Nanobody variants against a galactitol-specific IIB component

The nanobody covers a surface of helix and adjoining loops on the galactitol-specific IIB component of a phosphotransferase system. Glycines leave the backbone accessible at one end of this patch, methionines and a phenylalanine make its middle hydrophobic, and charged side chains line its rim. Every structure and every effect on binding described here is computed rather than measured.

Target sequence: MKNILVVCGNGLGTSLMMEMAVKEVLKKMGVDANVNHEDLSSAMSSQADIWVAAKDVAKQLDTAGKQNIVSLTNIFDKEDIQKQLMNFI

Starting nanobody: QVQLVESGGGVVQPGRSLRLSCAASGFTIINYYLGWYRQAPGKQRELVASIDDNGIYTNYADSVKGRFTISRDNSKNTMYLQMNSLKPEDTAVYYCATFYIDDRNGTVTEHWGQGTQVTVSS

The predicted pose of the binder on its target:
């Protein structure tokens, strides 16, 4: 069972939106996974199989050496989310 | 000055409807993602409904699917939440919020309203 961590550099509102979108995509794909959200500072000491973040935060995760990063331009674009998630599931 | 003002809250009986409005001033909601959130006493704030910048994608919490509808009217710089078949469990302070994501650098700007109370009780 994969662990997916949604990471936001600011604002609870954006992280909840991304988490909801990811959960909807996983449901459509028929994939069972754990989805959680964290702020960037907490995420740096966390473990996950797949990382989901908007572009700016995704760059910081990549610089920190995290693998399997989904980098979102439009956090509501479920086709893009699914396409990127399929690379790591 | 940037401001979001919610209205339309109140006390209603179960099974009734309310329509919340969120009027924006000091900026345009064009190109913004919009959301309605709620927070019941002693609970964490939760996302209720969201709509993207062009109105194509919407998401709803499972607890409100089929009963609530988010919409936006860019010409009035306003978003709405139509709440039908209200239940006591929907009792909460409802907040509107707007989000801009800068495609160039991924920076997120969030604006929040002060909240409007919705109470569903007999």
């Amino acid at each position: 069972m994969k662990n997916i961590l949604v990471v936001c550099g600011n604002g609870l509102g954006t992280s909840l939106m991304m988490e909801m979108a990811v959960k909807e995509v996983l449901k459509k794909m028929g994939v069972d996974a754990n989805v959680n959200h964290e702020d960037l500072s907490s995420a740096m000491s966390s473990q996950a199989d797949i990382w989901v973040a908007a572009k700016d935060v995704a760059k910081q995760l990549d610089t920190a050496g995290k693998q399997n990063i989904v980098s979102l331009t439009n956090i509501f674009d479920k086709e893009d989310i699914q396409k990127q998630l399929m690379n790591f599931i | 000055q940037v401001q979001l003002v919610e209205s339309g809250g109140g006390v209603v009986q179960p099974g009734r409807s309310l329509r919340l409005s969120c009027a924006a001033s000091g900026f345009t909601i064009i190109n913004y993602y919009l959301g309605w959130y709620r927070q019941a006493p002693g609970k964490q704030r939760e996302l209720v409904a969201s709509i993207d910048d062009n109105g194509i994608y919407t998401n709803y919490a499972d607890s409100v699917k089929g009963r609530f509808t988010i919409s936006r009217d860019n010409s009035k710089n306003t978003m709405y939440l139509q709440m039908n078949s209200l239940k006591p469990e929907d009792t909460a302070v409802y907040y509107c919020a707007t989000f801009y994501i800068d495609d160039r650098n991924g920076t997120v700007t969030e604006h929040w309203g002060q909240g409007t109370q919705v109470t569903v009780s007999s």

Residues are numbered sequentially along each chain, without an antibody numbering scheme. At the start, the binder's framework residues Y37, L47 and W112 lie along the target helix bearing G13, L16, M17 and M20, while its CDR loops extend the interface to the neighboring target loops. Each candidate is made from, and compared with, the incumbent, meaning the best design so far. All replacements are in the binder.

1. Q: Y33 in CDR1 rests against target N74 and F76 and hydrogen-bonds to N74. What does Y33F do?

A: It is predicted to be tolerated, with no clear gain, so the starting design remains the incumbent. F33 keeps the contact with target F76 and loses N74, suggesting that the hydroxyl's hydrogen bond contributes little.

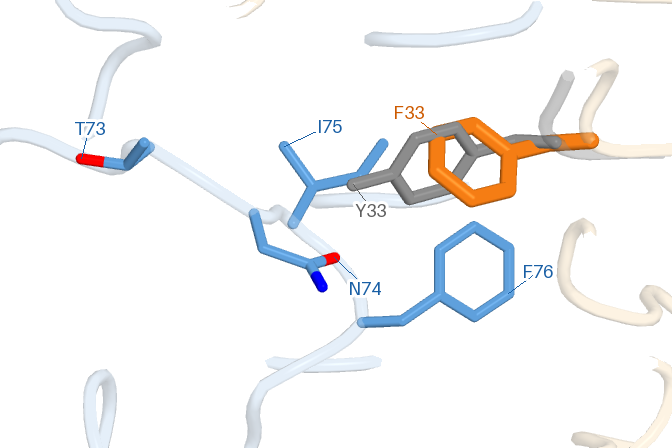
Y33F is shown near target N74 and F76, with the old side chain in gray, the new one in orange and target residues in blue. Throughout, dashed lines are the polar contacts of just the one model drawn; the text counts only contacts that most of the models share.

2. Q: D52 in CDR2 contacts target F76, and V108 in CDR3 grazes target N10 and T14. How do D52R and V108L fare together?

A: The pair comes out behind in the prediction and is dropped. The binder cannot be placed reliably on the target, so contacts do not reveal which replacement is responsible.

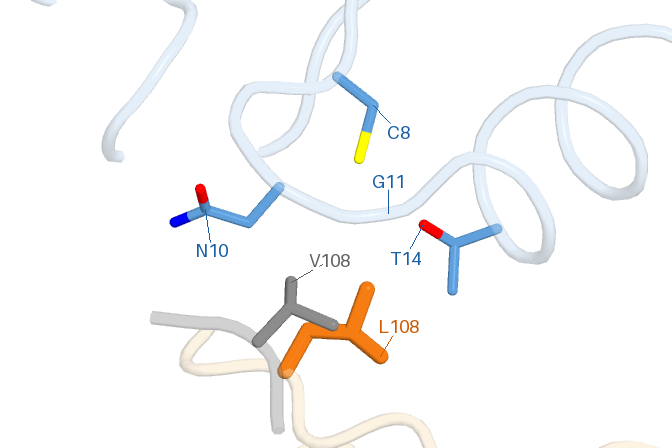
V108L is shown with target N10, G11 and T14.

3. Q: Y33 meets target N74 and F76, while G106 in CDR3 only skims target D56. What follows from Y33I with G106W?

A: The prediction is about level, and the incumbent stays. I33 lies against target M17 and F76, and W106 reaches target A54 and T73. Elsewhere, binder I101 loses target I75, and binder K65 moves away from the like charge of target K27. Gains and losses may cancel, or each may matter little.

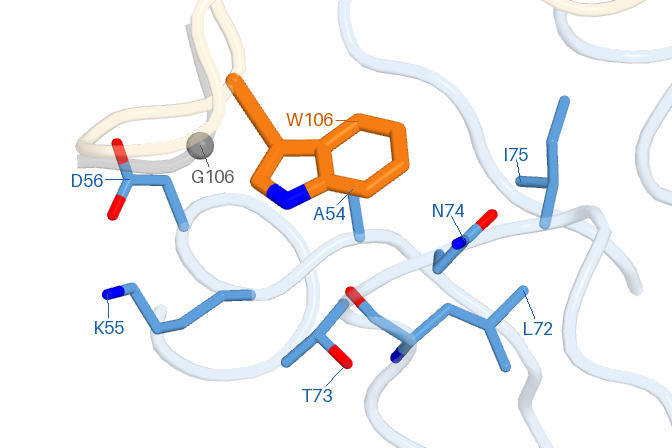
G106W appears with target A54, D56 and T73.

4. Q: N105 and G106 in CDR3 both make only glancing contact with target D56. What is the effect of N105T with G106R?

A: The combination is computed to be unfavorable and is not kept. An arginine near an aspartate might be expected to form a salt bridge, but no dependable bound structure emerges, and the cause remains unclear.

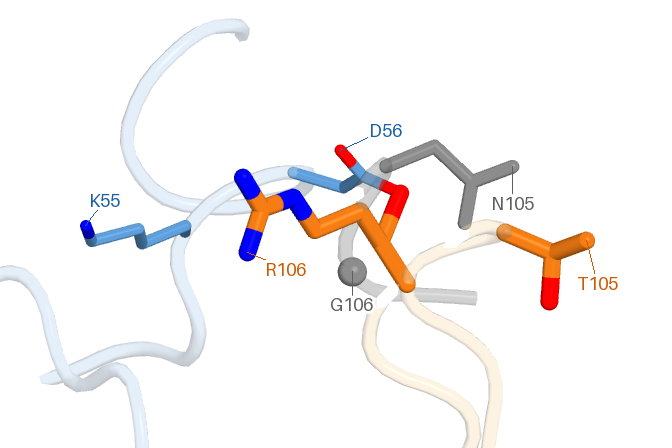
G106R and N105T are drawn with target K55 and D56.

5. Q: In CDR3, F99 lies against target G13 and M17, while E110 contacts target G11 and hydrogen-bonds to the backbone and side chain of target T14. What happens with F99Y and E110D?

A: They are predicted to weaken binding, so the incumbent stands. The bound arrangement is uncertain. A hydroxyl may be unwelcome at the hydrophobic contact, or aspartate may be too short to reach target T14, but the effects cannot be separated.

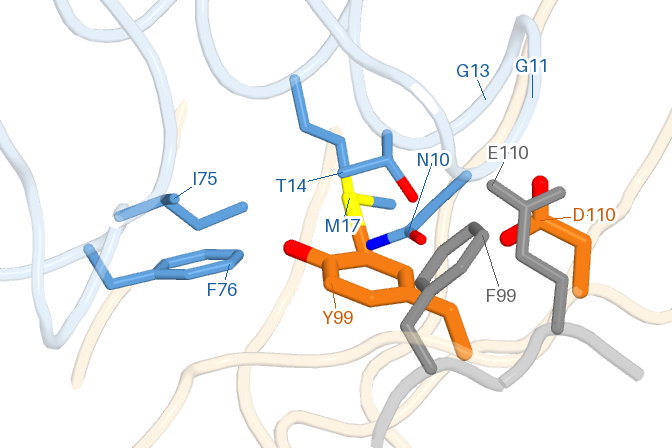
E110D and F99Y are shown with target G11, G13, T14 and M17.

6. Q: F99 covers target G13 and M17, and N105 brushes target D56. How does a candidate with F99S and N105G compare?

A: The modelled interface deteriorates, and neither replacement is retained. There is no trustworthy structure to inspect. Losing the ring over the target helix is a plausible cause, though a more flexible CDR3 could also contribute.

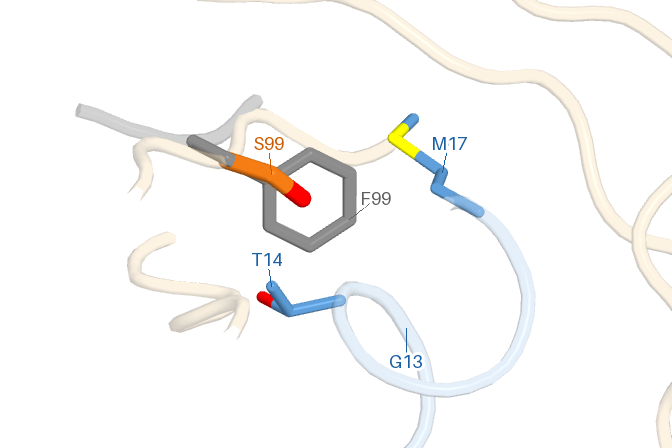
F99S is laid onto the incumbent's pose, with target G13, T14 and M17.

7. Q: Y33 sits against target N74 and F76, and F99 against target G13 and M17. What comes of Y33M with F99R?

A: This pair is predicted to be damaging and is set aside. Its contacts cannot be assigned with confidence. Because position 33 accepts other hydrophobic residues in candidates 1 and 3, suspicion falls on the charge at 99, although that change is not tested alone.

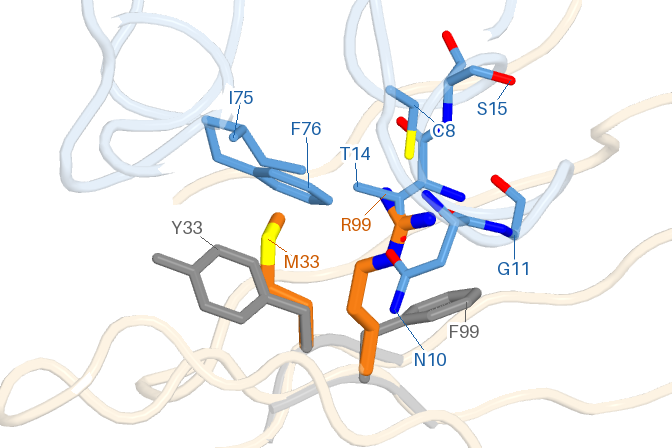
F99R and Y33M are laid onto the incumbent's pose, with target N10, T14, I75 and F76.

8. Q: N105 lies at the edge of target D56, while E110 touches target G11 and hydrogen-bonds to target T14. Where do N105H and E110S leave the design?

A: It comes out behind in the prediction, leaving the incumbent unchanged. No reliable placement is found. Serine lacks glutamate's reach and charge and may give up the bonds to target T14, but the histidine's share is unknown.

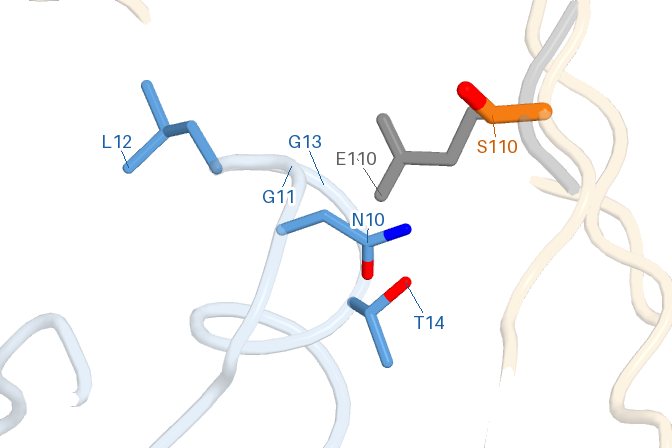
E110S is laid onto the incumbent's pose, with target N10 through T14.

9. Q: S50 in CDR2 touches target M17 and F76. What does S50R do?

A: The modelled interface improves, and this candidate becomes the incumbent. R50 runs along target M17 and M20 and hydrogen-bonds to the backbone of target F76. Its long aliphatic stem probably suits the methionines while its polar tip reaches a carbonyl. Binder Y57, F99 and I101 gain contacts with target K78, F76 and N74, respectively, while binder E110 loses target G11.

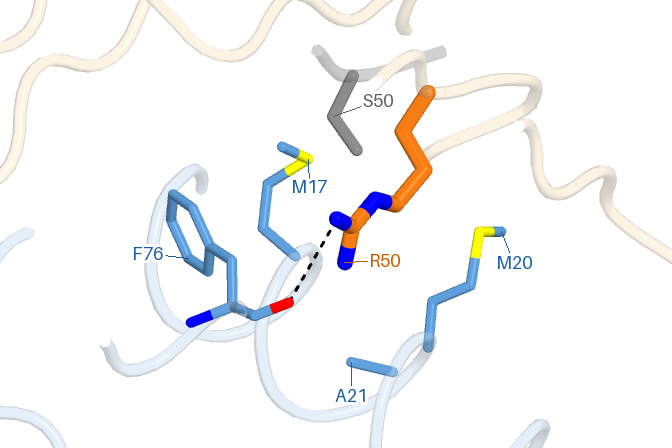
S50R is shown with target M17, M20, A21 and F76.

10. Q: Y57 in CDR2 now leans on target K78, and N105 grazes target D56. How do Y57D and N105T fare?

A: Together they are predicted to strengthen binding, and both join R50 in the new incumbent. D57 forms a salt bridge with target K78, whereas T105 has no persistent target contact. The charge pairing is the likelier explanation, though neither replacement is tested alone.

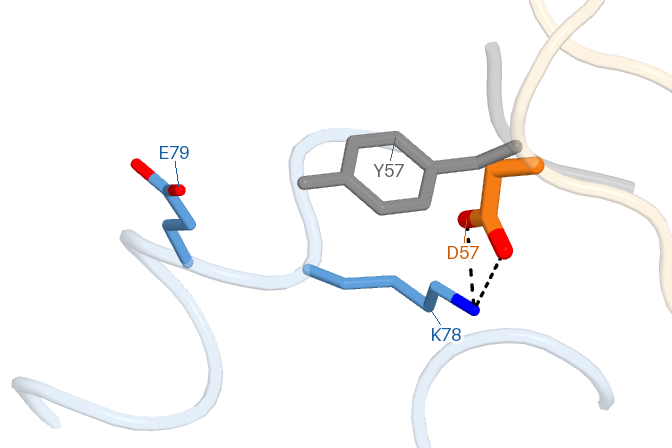
Y57D appears with target K78 and E79.

11. Q: In this incumbent, E110 hydrogen-bonds to target T14. What is the effect of E110Y?

A: It is predicted to be severely damaging, and E110 stays. The binder no longer has a well-defined position on the target. This single replacement shows that the prediction is sensitive to position 110, probably because a bulky ring cannot reproduce the carboxylate's hydrogen bonding at target T14.

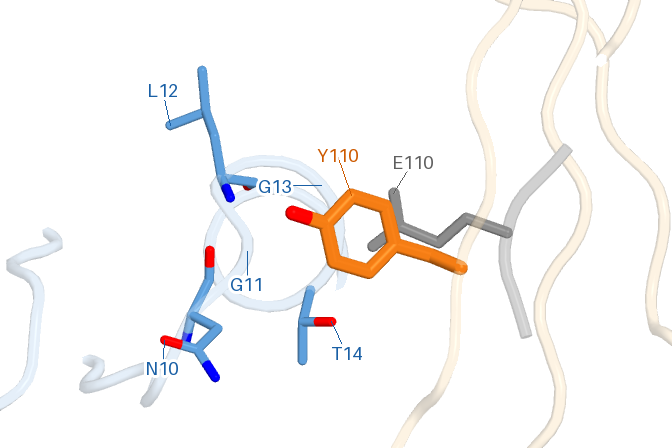
E110Y is drawn with target N10 through T14.

12. Q: Y33 contacts target M17 and F76 and hydrogen-bonds to target N74, while E110 bonds to target T14. What follows from Y33L with E110N?

A: The modelled interface deteriorates sharply, and the incumbent holds. L33 still meets target M17 and F76, but N110 makes no lasting contact. Binder Y37 gains target M17, binder D103 bonds to target N74, and binder V108 loses target I75. Given candidates 1 and 11, the missing glutamate is the more likely cause.

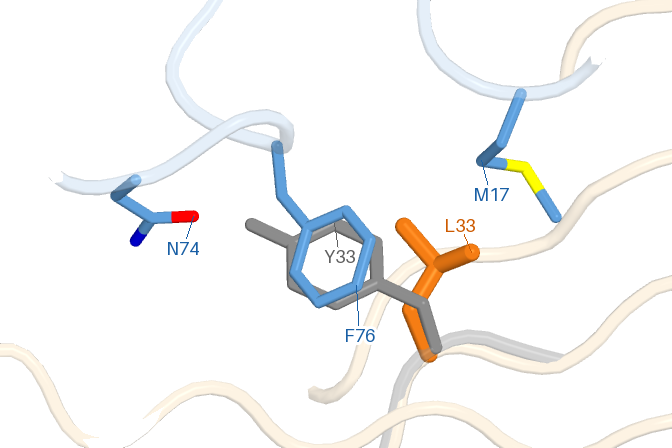
Y33L is shown with target M17, N74 and F76.

13. Q: N59 in CDR2 lies against target M20 and E24 and hydrogen-bonds to target K78, while V108 contacts target I75. What happens with N59Y and V108I?

A: The pair is computed to be unfavorable and is discarded. Both new residues keep the old partners, and Y59 also rests against target K78. That lysine gains a salt bridge with binder D52 but comes near the positive charge of binder R50, and binder E110 loses its bond to target T14. The added bulk may shift the interface at a net cost.

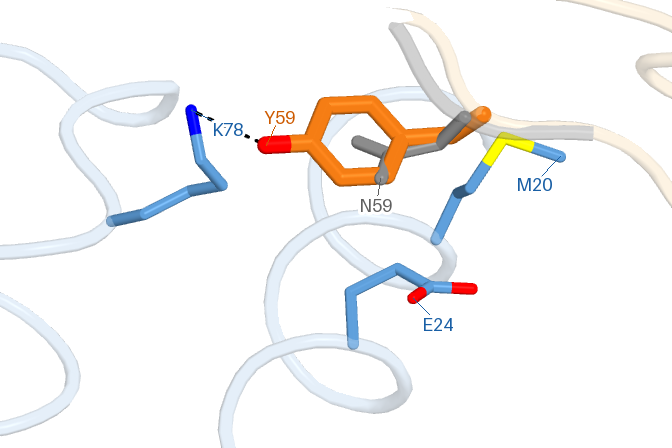
N59Y appears with target M20, E24 and K78.

14. Q: R50 stretches over target M17 and M20. What does R50S do with D57 and T105 present?

A: The return to serine is predicted to be tolerated, ranking about the same, so the incumbent keeps R50. S50 only brushes target M17, while binder V108 gains contact with target T14 and binder E110 bonds to that threonine's backbone. Arginine's advantage in candidate 9 seems to depend on context, perhaps mattering less once the D57 salt bridge is present.

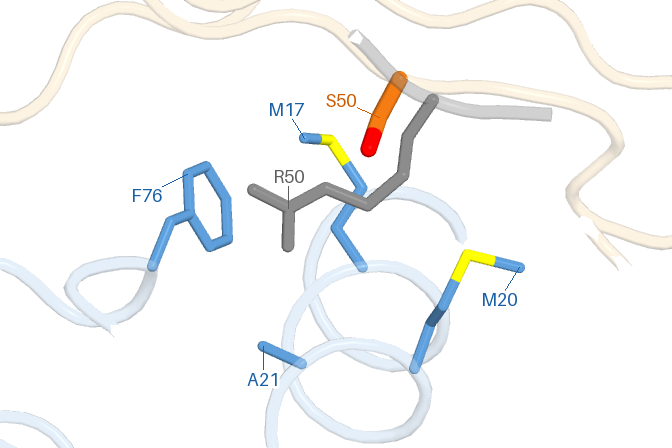
R50S is drawn with target M17, M20, A21 and F76.

15. Q: N59 touches target M20 and E24 and bonds to target K78. How does N59W compare?

A: Tryptophan comes out behind in the prediction, and N59 stays. W59 contacts target M20 and E24 without the hydrogen bond. Binder L47 loses target L16 and binder R50 nears target K78, although binder V108 gains target T14 and binder E110 bonds to the backbone of target G11. Since the tyrosine candidate keeps its bond to target K78 and also falls behind, ring bulk is the more consistent explanation.

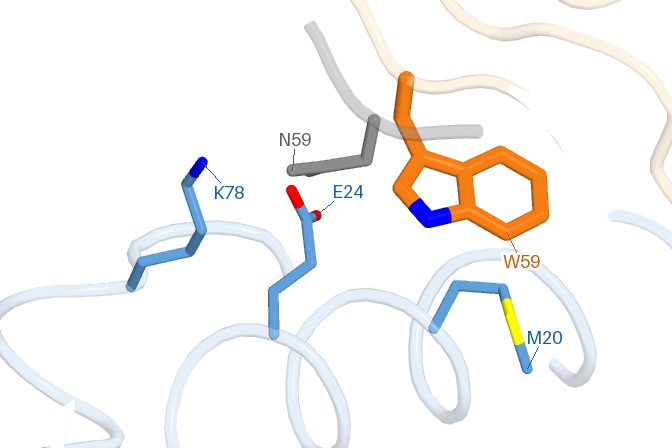
N59W is shown with target M20, E24 and K78.

16. Q: L34 in CDR1 scarcely reaches target M17, while N59 meets target M20, E24 and K78. What comes of L34Y with N59W?

A: The combination is predicted to weaken binding and is not adopted. Y34 has no stable target contact, and W59 again meets target M20 and E24. Binder V108 and E110 gain interactions with target T14, but binder R50 again sits near target K78. That repulsion may be part of the cost of a ring at 59.

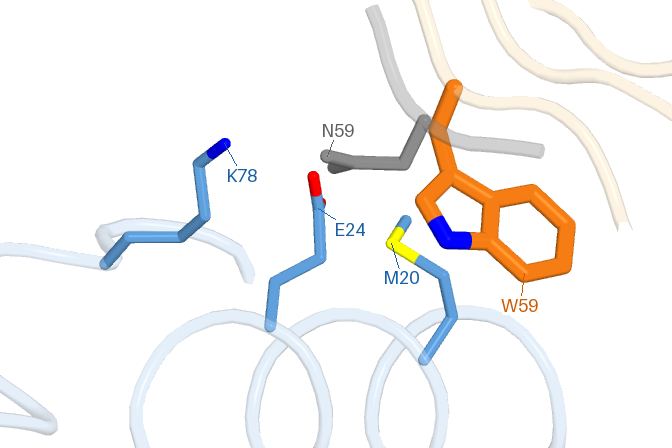
This candidate's N59W is drawn with target M20, E24 and K78.

17. Q: In CDR3, I101 lies against target N74 and F76, and D103 skims target T73. How do I101L and D103K fare?

A: They are predicted to be advantageous, and both enter the incumbent. L101 keeps the same partners, and K103 only grazes target N74. Binder F99 gains target T14, binder E110 bonds to that residue's backbone, and binder V108 moves from target I75 to F76. Leucine's shape or the reversed charge may help CDR3 settle, but neither can be credited alone.

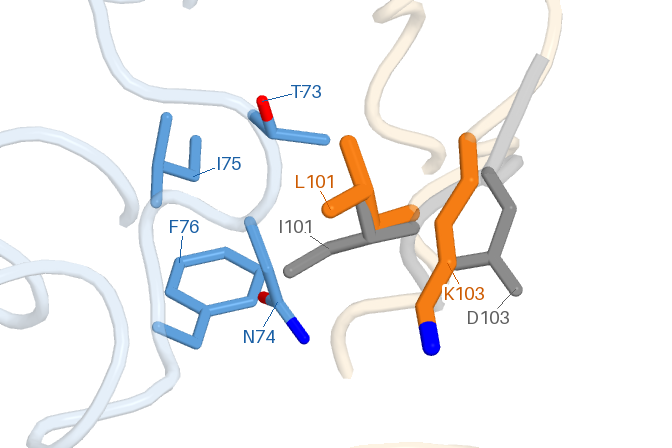
I101L and D103K are shown with target T73, N74, I75 and F76.

The best design overall is candidate 17, carrying S50R, Y57D, I101L, D103K and N105T. It comes out far ahead of the start in the prediction, and its interface is modelled with moderate confidence.

Final nanobody: QVQLVESGGGVVQPGRSLRLSCAASGFTIINYYLGWYRQAPGKQRELVARIDDNGIDTNYADSVKGRFTISRDNSKNTMYLQMNSLKPEDTAVYYCATFYLDKRTGTVTEHWGQGTQVTVSS

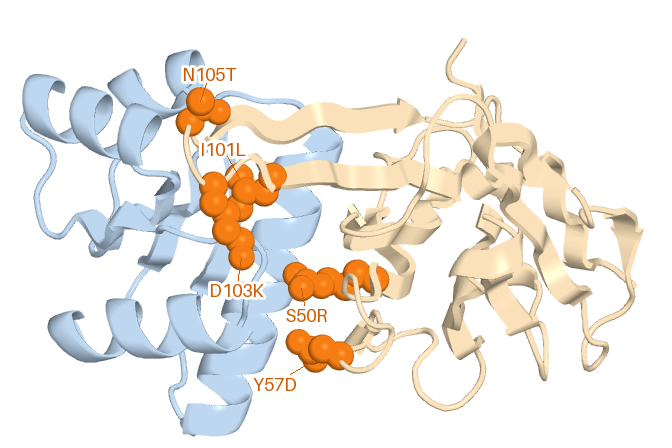
The whole final complex is shown with the target in pale blue, the binder in pale orange and the side chains that differ from the start as orange spheres.

At the glycine-rich end of the site, the predictions favor glutamate at binder position 110, where it hydrogen-bonds to the backbone of target G11 and T14 and to the T14 side chain. Every candidate replacing it falls behind, even the one with aspartate, though only tyrosine is tested alone. Nearby, binder Y37 bonds to the backbone of target G13 and, with binder L47 and W112, covers the helix. These framework positions are never varied.

Over the hydrophobic middle, the predictions favor phenylalanine at binder position 99, spanning target G13, T14, M17 and F76. Candidates with more polar or charged residues there all fall behind, although each carries another replacement. Binder Y33, L101 and V108 gather around target F76, and position 33 appears to need hydrophobic contact more than a hydroxyl. Arginine at 50 suits the target methionines, though serine does about as well once D57 and T105 are present.

At the charged rim, the predictions favor a design with aspartate at binder position 57 facing target K78 and a compact asparagine at 59. They argue against large rings at 59, against arrangements that bring binder R50 close to target K78, and against giving up binder F99 or, above all, E110.